A nanobody against a Fis-like DNA-binding protein

A methionine sits amid the helical surface that this nanobody faces, with a tyrosine and a leucine to one side and charged residues around the rim. The target is a putative Fis-like DNA-binding protein from Sutterellaceae. Every structure and binding outcome here is computed rather than measured.

Target sequence: MTEAEKKQGDNEQDELARLVVSRVEDYVRDLDGVDGLPIHGMIVSAVERPLFRWAMNKAGQNQKLAAKILGINRNTLHKKLREQGFWNAP

Starting nanobody: QVQLQESGGGLVQPGGSLRLSCAASGSTIPPYYMGWYRQVPGKERELVATIDLEGNTTFADSARGRFTISRGNAKNTVYLQMNNLKPEDTAVYYCWSFLPTGPSGLTWGQGTQVTVSS

A model of the two together, with the target as the first chain:
Amino acid sequence: MTEAEKKQGDNEQDELARLVVSRVEDYVRDLDGVDGLPIHGMIVSAVERPLFRWAMNKAGQNQKLAAKILGINRNTLHKKLREQGFWNAP
Amino acid sequence: QVQLQESGGGLVQPGGSLRLSCAASGSTIPPYYMGWYRQVPGKERELVATIDLEGNTTFADSARGRFTISRGNAKNTVYLQMNNLKPEDTAVYYCWSFLPTGPSGLTWGQGTQVTVSS
């Protein structure tokens, strides 16, 4: 993606916002001609998984500590970790 | 990285049923989304059904009420139960999955032919 293409639609967005939009554009491009993909859930899960992995690693796999590091409720983190497959891997 | 293996396609009469299966491999965690899309030659692809890790599903209008989607034991297998099949359902059906590893998280299978003909 050229420098000009990155600036075309993103003048008021920070760098993280630009990366998110760029990834969405990649998914849309890869799936050209297919409507109805769950883009919102795909992007949210793609961002949340590395964030949770980082916090759990920093916390030595202690969910209570990881939730404190992330600034979220322990029960909320537990639910999200289950939803993201951290416990259900074969 | 994720690899998909489809099965279950074939020839069926109108009103009949087929069950498509797809197994994901190559990852220690199950894909966040799995689903099916279909392609009729000369037409745009149509997303038929999706399912996430929580079991939430979506369906194309053309499939709603006739098709169901479910995931298997370890969440790495997806099934599409197709009932009351119509000639308009004739297409190549592709399994797809989403697990964001590397540059792209989307993968597709090789496709399986479903033919509904009297």
């Amino acid at each position: 993606m050229t420098e000009a293409e990155k600036k075309q639609g993103d003048n008021e967005q920070d760098e993280l916002a630009r990366l998110v939009v760029s990834r969405v554009e990649d998914y849309v491009r890869d799936l050209d001609g297919v409507d109805g993909l769950p883009i919102h859930g795909m992007i949210v899960s793609a961002v949340e998984r590395p964030l949770f992995r980082w916090a759990m690693n920093k916390a030595g796999q202690n969910q209570k500590l990881a939730a404190k590091i992330l600034g979220i409720n322990r029960n909320t983190l537990h639910k999200k970790l289950r939803e993201q497959g951290f416990w259900n891997a074969p | 990285q994720v690899q998909l293996q489809e099965s279950g396609g074939g020839l069926v009469q109108p009103g009949g049923s087929l069950r498509l299966s797809c197994a994901a491999s190559g990852s220690t965690i199950p894909p966040y989304y799995m689903g099916w899309y279909r392609q009729v030659p000369g037409k745009e692809r149509e997303l038929v059904a999706t399912i996430d890790l929580e079991g939430n599903t979506t369906f194309a209008d053309s499939a709603r009420g006739r098709f169901t989607i479910s995931r298997g034991n370890a969440k790495n297998t997806v099934y599409l139960q197709m009932n009351n099949l119509k000639p308009e359902d004739t297409a190549v059906y592709y399994c797809w999955s989403f697990l964001p590893t590397g540059p792209s998280g989307l993968t597709w299978g090789q496709g399986t032919q479903v033919t509904v003909s009297s």

Numbering is sequential along each chain, not by an antibody scheme. Substitutions are always in the nanobody, and each design is compared with the template, the best design so far.

The first design is Tyr33→Phe/Asn56→Ser/Thr101→Arg. Tyr33, in CDR1, rests on the target's Pro38, Gly41 and Met42, while the other two make no lasting contact. The predicted interface is about equal to the template's. Phe33 keeps the same partners, suggesting that the ring matters more than the hydroxyl.

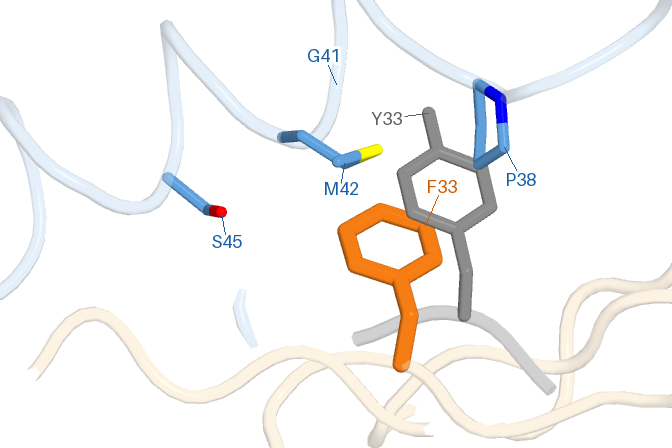
Tyr33→Phe beside target Pro38, Gly41 and Met42, with the old side chain gray, the new one orange and the target blue. In every panel, a dashed line is a polar contact in that particular model; the text follows the consensus of the predictions, so the two can differ.

Tyr32→Asn/Trp96→Leu replaces a CDR1 ring touching target Ser45, Arg49 and Gln84, and a CDR3 ring lying on target Leu37 and Pro38. Predicted binding gets neither stronger nor weaker. Leu96 loses its packing, but Asn32 hydrogen-bonds to target Ser45 and Arg49, which may compensate.

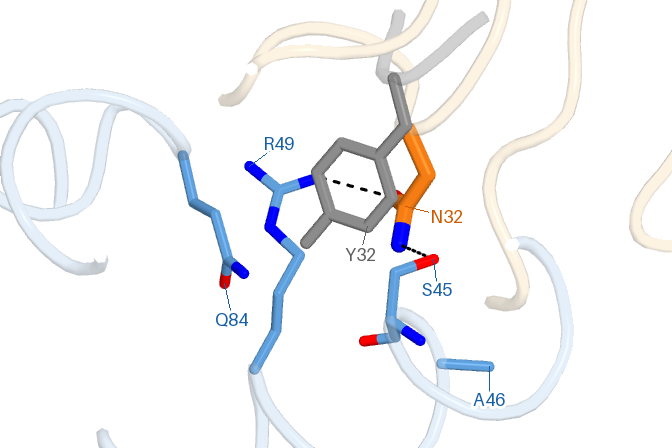
Tyr32→Asn with target Ser45, Arg49 and Gln84.

In Pro30→Ile/Tyr32→Phe/Leu53→Ala, Pro30 starts without a steady partner, Tyr32 hydrogen-bonds to target Arg49, and Leu53, in CDR2, leans on target Gln84. The modelled association is about as strong as the template's. Phe32 gives up Arg49 and Ala53 only grazes target Glu83, so neither original contact seems essential.

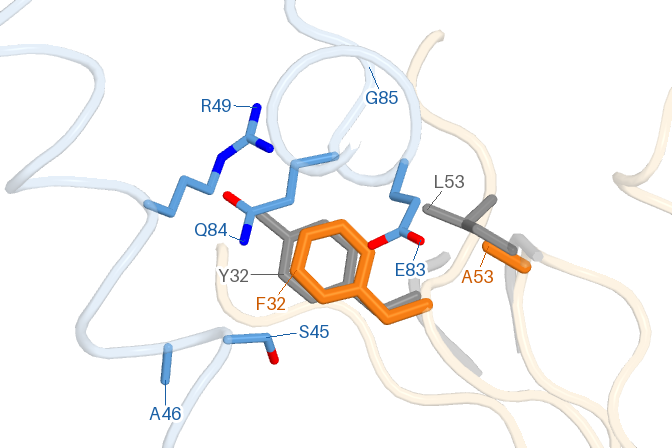
Tyr32→Phe and Leu53→Ala near target Arg49, Glu83 and Gln84.

Asp52→Asn/Asn56→Arg alters two CDR2 residues that stand clear of the target. The computed interface rates about the same. Neither replacement finds a partner, which probably explains the indifference.

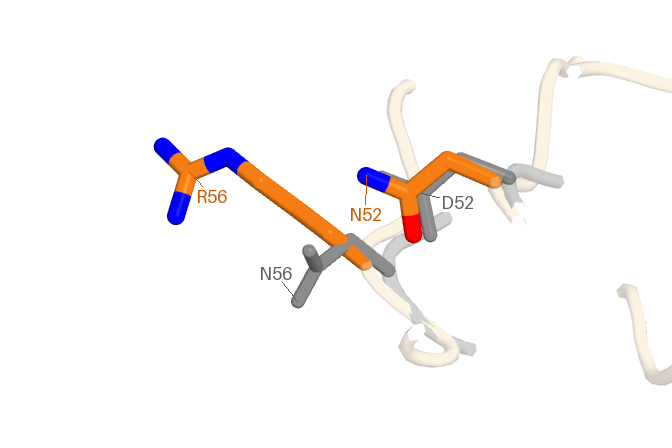
Asp52→Asn and Asn56→Arg, with no target residue close enough to draw.

Ile29→Val/Tyr32→Phe/Phe98→Pro changes a residue brushing target Arg49, the tyrosine bonded to it, and a CDR3 ring seated on target Tyr27 and Met42. Binding is expected to weaken, and no reliable placement emerges. Phe32 was tolerated earlier, so suspicion falls on proline, which removes that ring and constrains the backbone, although Val29 is not cleared.

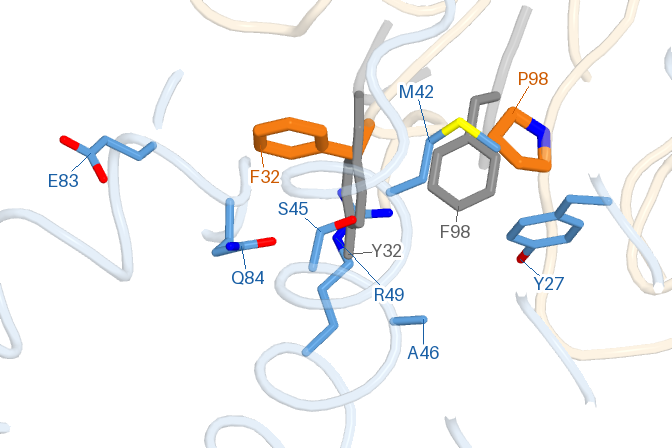
Tyr32→Phe and Phe98→Pro with target Tyr27, Met42 and Arg49.

Next is Glu54→Asp/Pro103→Ser. Glu54 lies against the like-charged target Glu83, and the backbone of Pro103 hydrogen-bonds to target Arg23. The predicted hold matches the template's. Asp54 preserves the charge conflict, and Ser103 loses the hydrogen bond at no apparent cost.

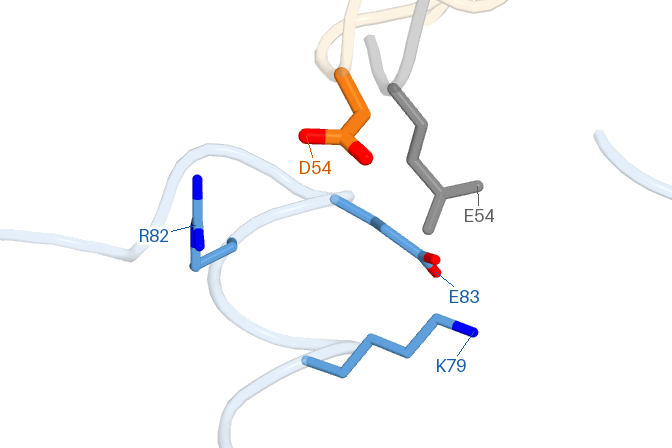
Glu54→Asp near target Lys79, Arg82 and Glu83.

Tyr33→Ile/Pro103→Gln/Gly105→Met alters the ring over target Pro38, the Arg23 contact and a glycine skimming target Tyr27. The predicted interface is worse, with no dependable pose. Branched isoleucine may fit poorly where a flat ring lay, or methionine may crowd the loop.

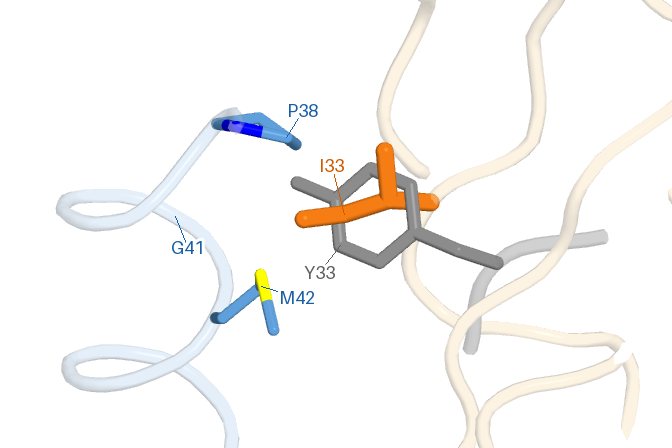
Tyr33→Ile with target Pro38, Gly41 and Met42.

Ile29→Ser/Pro103→Ser exchanges a glancing contact with target Arg49 and the residue bonded to target Arg23. Expected binding is essentially unchanged. Ser29 still brushes Arg49 and Ser103 has no stable contact, so both positions look peripheral.

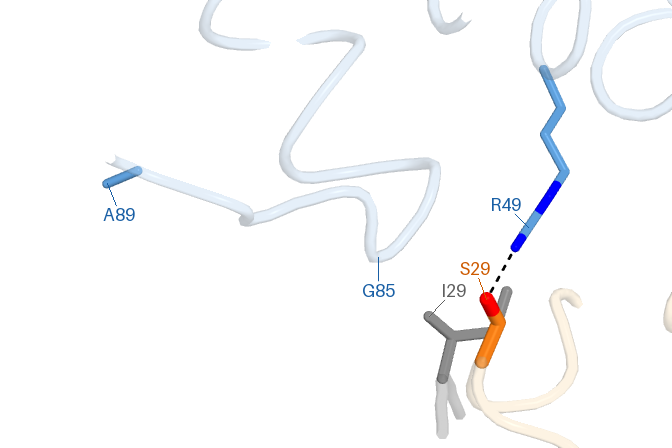
Ile29→Ser near target Arg49, Gly85 and Ala89.

In Thr50→Leu/Asn56→Arg/Phe98→Trp, Thr50 hardly reaches target Pro38, Asn56 is free, and Phe98 covers target Tyr27 and Met42. The modelled association is stronger, and this becomes the template. Leu50 presses on Pro38, and Arg56 forms a salt bridge with target Glu83. Trp98 hydrogen-bonds to Tyr27 and extends to target Ser45 and Ala46. Larger nonpolar surfaces and paired charges could all contribute, though Arg56 found no partner in its earlier setting.

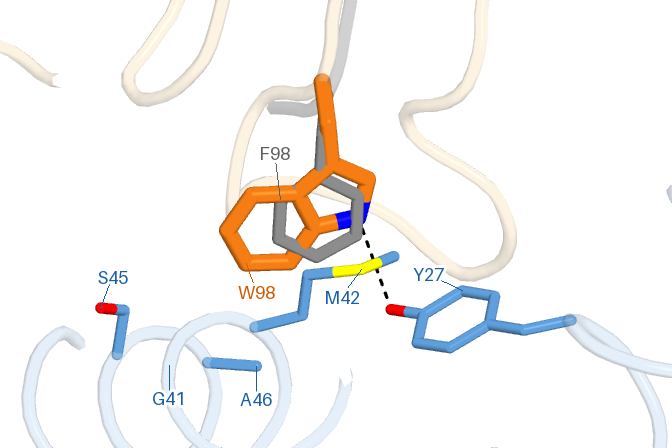
Phe98→Trp with target Tyr27, Met42, Ser45 and Ala46.

Ile29→Arg/Tyr33→Thr/Pro103→Asp revisits the residues facing target Arg49, Pro38 and Arg23, respectively. The predicted interface is far worse, and the nanobody cannot be placed with confidence. This is another setback involving loss of the ring at 33, although the two new charges prevent a clean attribution.

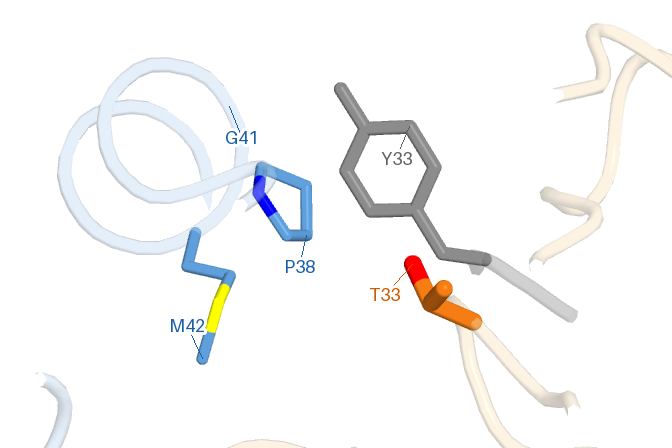
Tyr33→Thr with target Pro38, Gly41 and Met42.

Leu53→Ala/Leu106→Trp changes the leucine on target Gln84 and a CDR3 leucine on target Tyr27 and Leu31. Predicted binding gets much stronger, and both substitutions enter the template. Trp106 lies across target Asp30 and Leu31, Ala53 settles against target Glu83, and the nanobody's framework gains contacts with target Gly33 and Gly36. A broad ring at one end and less bulk at the other may let the whole binder seat better.

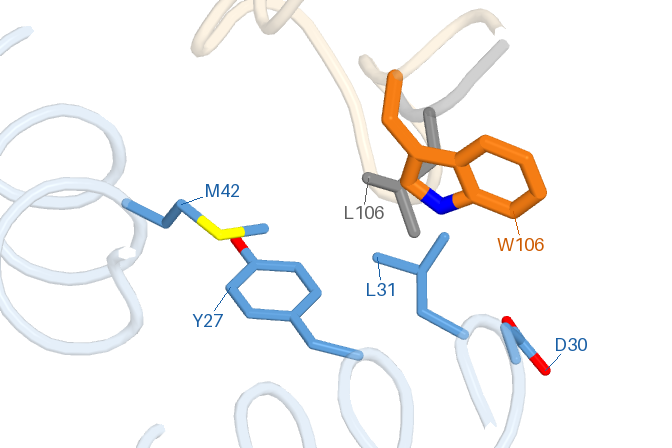
Leu106→Trp with target Tyr27, Asp30 and Leu31.

In Tyr33→Phe/Leu50→Asn/Glu54→Lys, the first two residues share target Pro38, while Glu54 touches target Lys79 and Glu83. The modelled hold is weaker than the template's. Phe33 keeps its contacts, but polar Asn50 scarcely meets Pro38, and Lys54 approaches the like-charged target Lys80. Either of those changes could be costly.

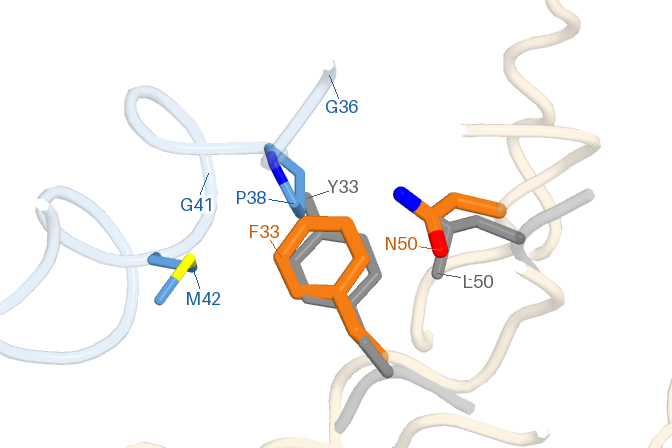
Tyr33→Phe and Leu50→Asn with target Gly36, Pro38 and Met42.

Ala53→Leu/Pro100→Leu/Pro103→Ala alters the alanine on target Glu83, a CDR3 proline on target Ser45 and Ala46, and another just reaching target Arg23 and Tyr27. The computed interface is worse. Leu100 adds target Arg49 and Gln84, but Leu53 barely keeps hold of Glu83. The extra bulk may disturb the fit.

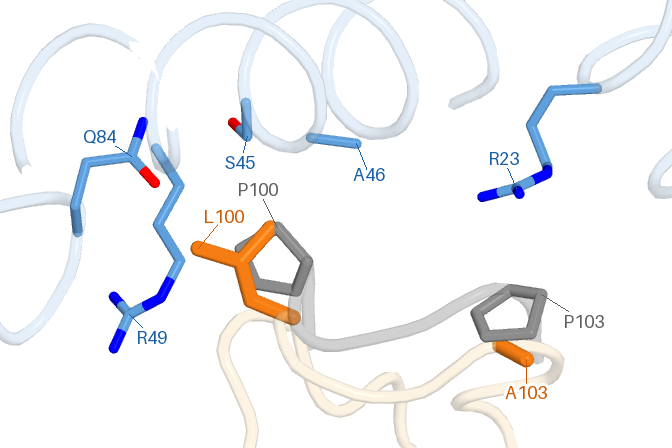
Pro100→Leu and Pro103→Ala with target Arg23, Ser45 and Arg49.

Ala53→Leu/Glu54→Asp changes two neighbors that both lie against target Glu83. Predicted binding weakens. Both replacements still touch Glu83, but Asp54 loses target Lys79. Since Asp54 was tolerated before, leucine may be too large for this template, though the lost lysine contact could also matter.

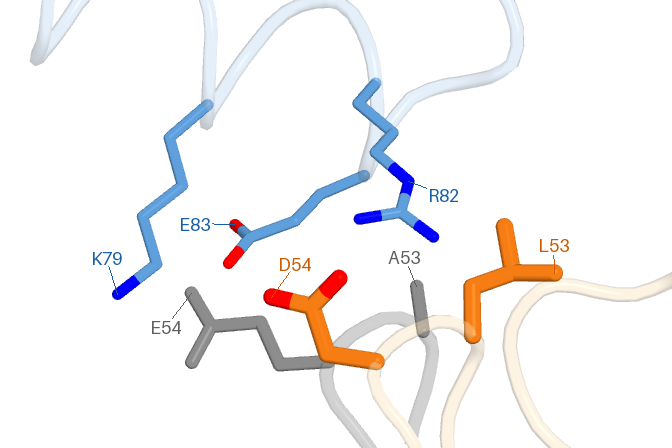
Ala53→Leu and Glu54→Asp near target Lys79 and Glu83.

Pro100→Ala/Pro103→Asp/Ser104→Asp replaces the proline on target Ser45 and Ala46 and two residues that skim target Arg23 and Asp30. The modelled association is about as strong as the template's. Ala100 retains Ser45, and neither aspartate engages firmly. This part of CDR3 seems exposed enough to accept charge.

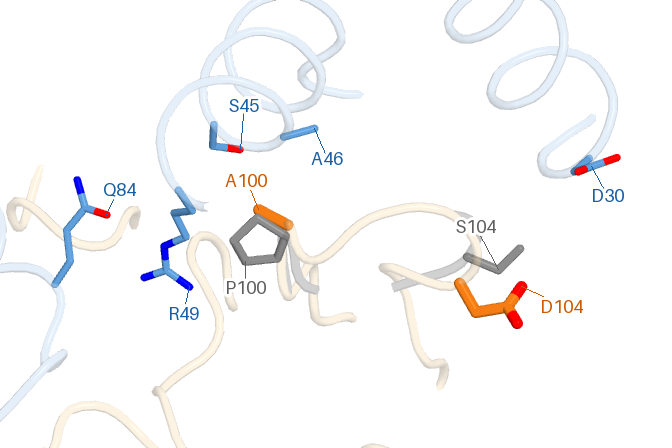
Pro100→Ala and Ser104→Asp with target Asp30, Ser45 and Ala46.

In Trp96→Tyr/Pro100→Leu/Trp106→Thr, Trp96 starts on target Pro38 and Met42, Pro100 on Ser45 and Ala46, and Trp106 on Asp30 and Leu31. The predicted interface is far worse. Tyr96 shifts to Leu31, Thr106 loses Asp30, and Leu100 again reaches Arg49 and Gln84. Removing two large rings plausibly strips too much cover from the nonpolar patch.

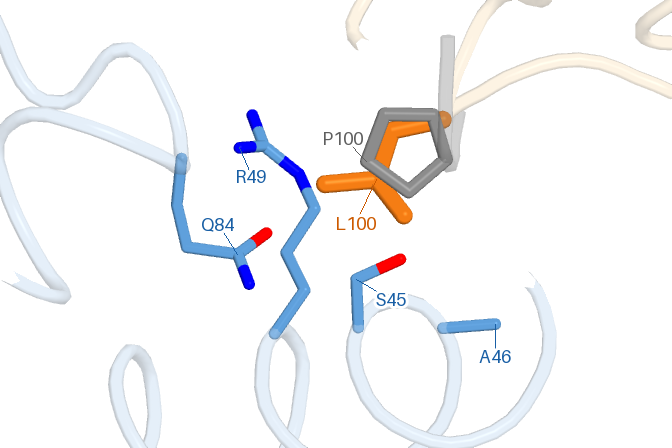
Pro100→Leu with target Ser45, Ala46, Arg49 and Gln84.

Tyr32→Trp/Trp96→Tyr/Trp98→Phe swaps the ring on target Ser45 and Glu83 and two rings that share target Met42. Expected binding falls sharply. Trp32 adds target Gln84, but Tyr96 hardly touches Met42, and Phe98 trades target Ala46 for Tyr27. The smaller CDR3 rings may fill the center poorly, or Trp32 may be too bulky.

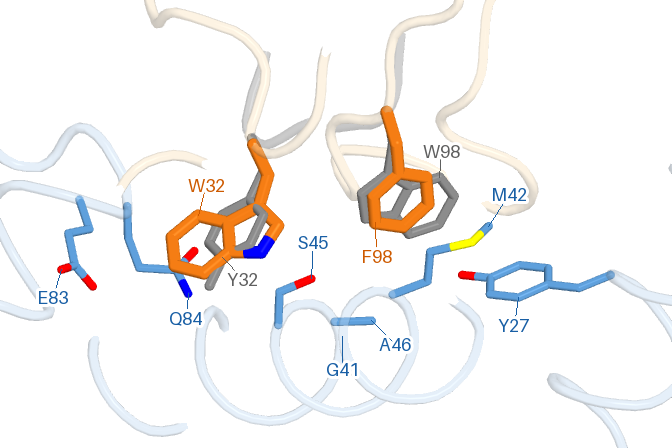
Tyr32→Trp and Trp98→Phe with target Tyr27, Met42 and Ser45.

In Ile29→Arg/Glu54→Ser/Thr101→Gly, Ile29 touches target Gly85, Glu54 sits beside target Glu83, and Thr101 rests on target Arg49. The modelled hold is stronger, so all three are carried forward. Ser54 replaces charge repulsion with a hydrogen bond to Glu83, a plausible source of the gain. Gly101 mostly withdraws from Arg49, while Arg29 lies against it despite their like charges, a contact that does not readily explain the result.

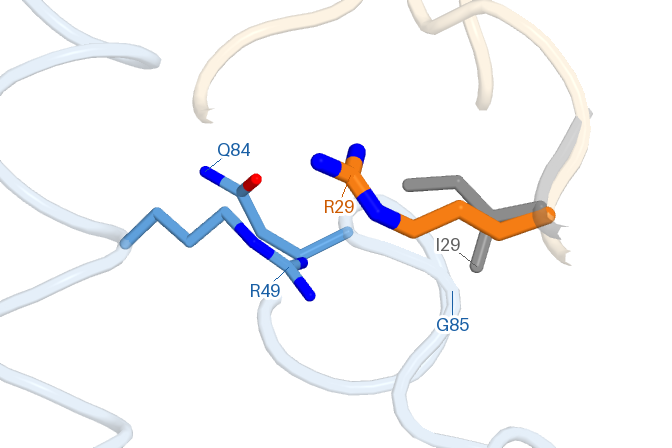
Ile29→Arg near target Arg49, Gln84 and Gly85.

Tyr32→Asn/Leu50→Phe changes the ring on target Ser45 and Glu83 and the leucine on target Pro38. The predicted interface is far worse. Asn32 makes only faint contacts, without the hydrogen bonds it formed earlier. Phe50 stays on Pro38, but the nanobody's Tyr37 loses target Gly36, hinting that the larger side chain displaces the framework.

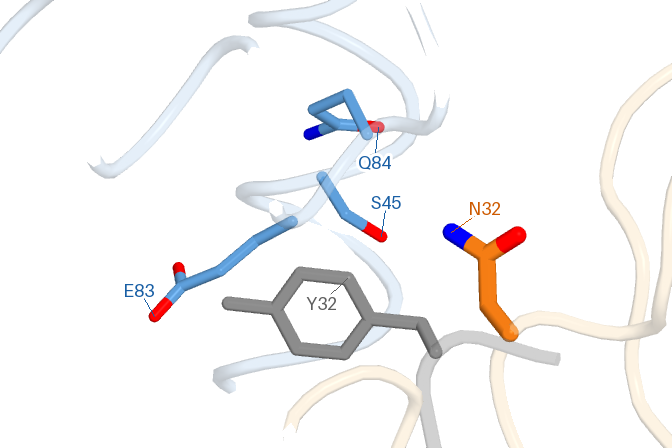
Tyr32→Asn with target Ser45, Glu83 and Gln84.

The best design overall carries Ile29→Arg/Thr50→Leu/Leu53→Ala/Glu54→Ser/Asn56→Arg/Phe98→Trp/Thr101→Gly/Leu106→Trp. It is predicted to bind far better than the start, with a confidently modelled interface.

Final nanobody: QVQLQESGGGLVQPGGSLRLSCAASGSTRPPYYMGWYRQVPGKERELVALIDASGRTTFADSARGRFTISRGNAKNTVYLQMNNLKPEDTAVYYCWSWLPGGPSGWTWGQGTQVTVSS

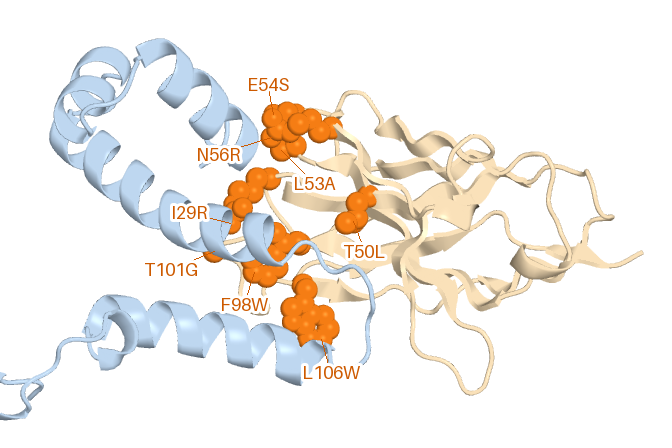
The final complex, with the target pale blue, the nanobody pale orange and side chains that differ from the start as orange spheres.

The predictions favor broad aromatic cover over the target's Tyr27, Leu31, Pro38 and Met42, supplied by tryptophans at binder positions 96, 98 and 106 and a ring at 33. They favor leucine at 50 against target Pro38, and tyrosine at 32 against target Ser45 and Glu83. Around Glu83, the preferred binder residues are small at 53, a neutral hydrogen-bond donor at 54 and positive at 56. The framework completes the interface along the target's loop from Gly33 to Gly36, while binder positions 103 and 104 look permissive.

In the improved designs, the predictions argue against shrinking the central rings, adding bulk at 53 or 100, moving away from leucine at 50, or leaving an acid beside target Glu83. Because every substitution came with others, these preferences are inferences from combinations.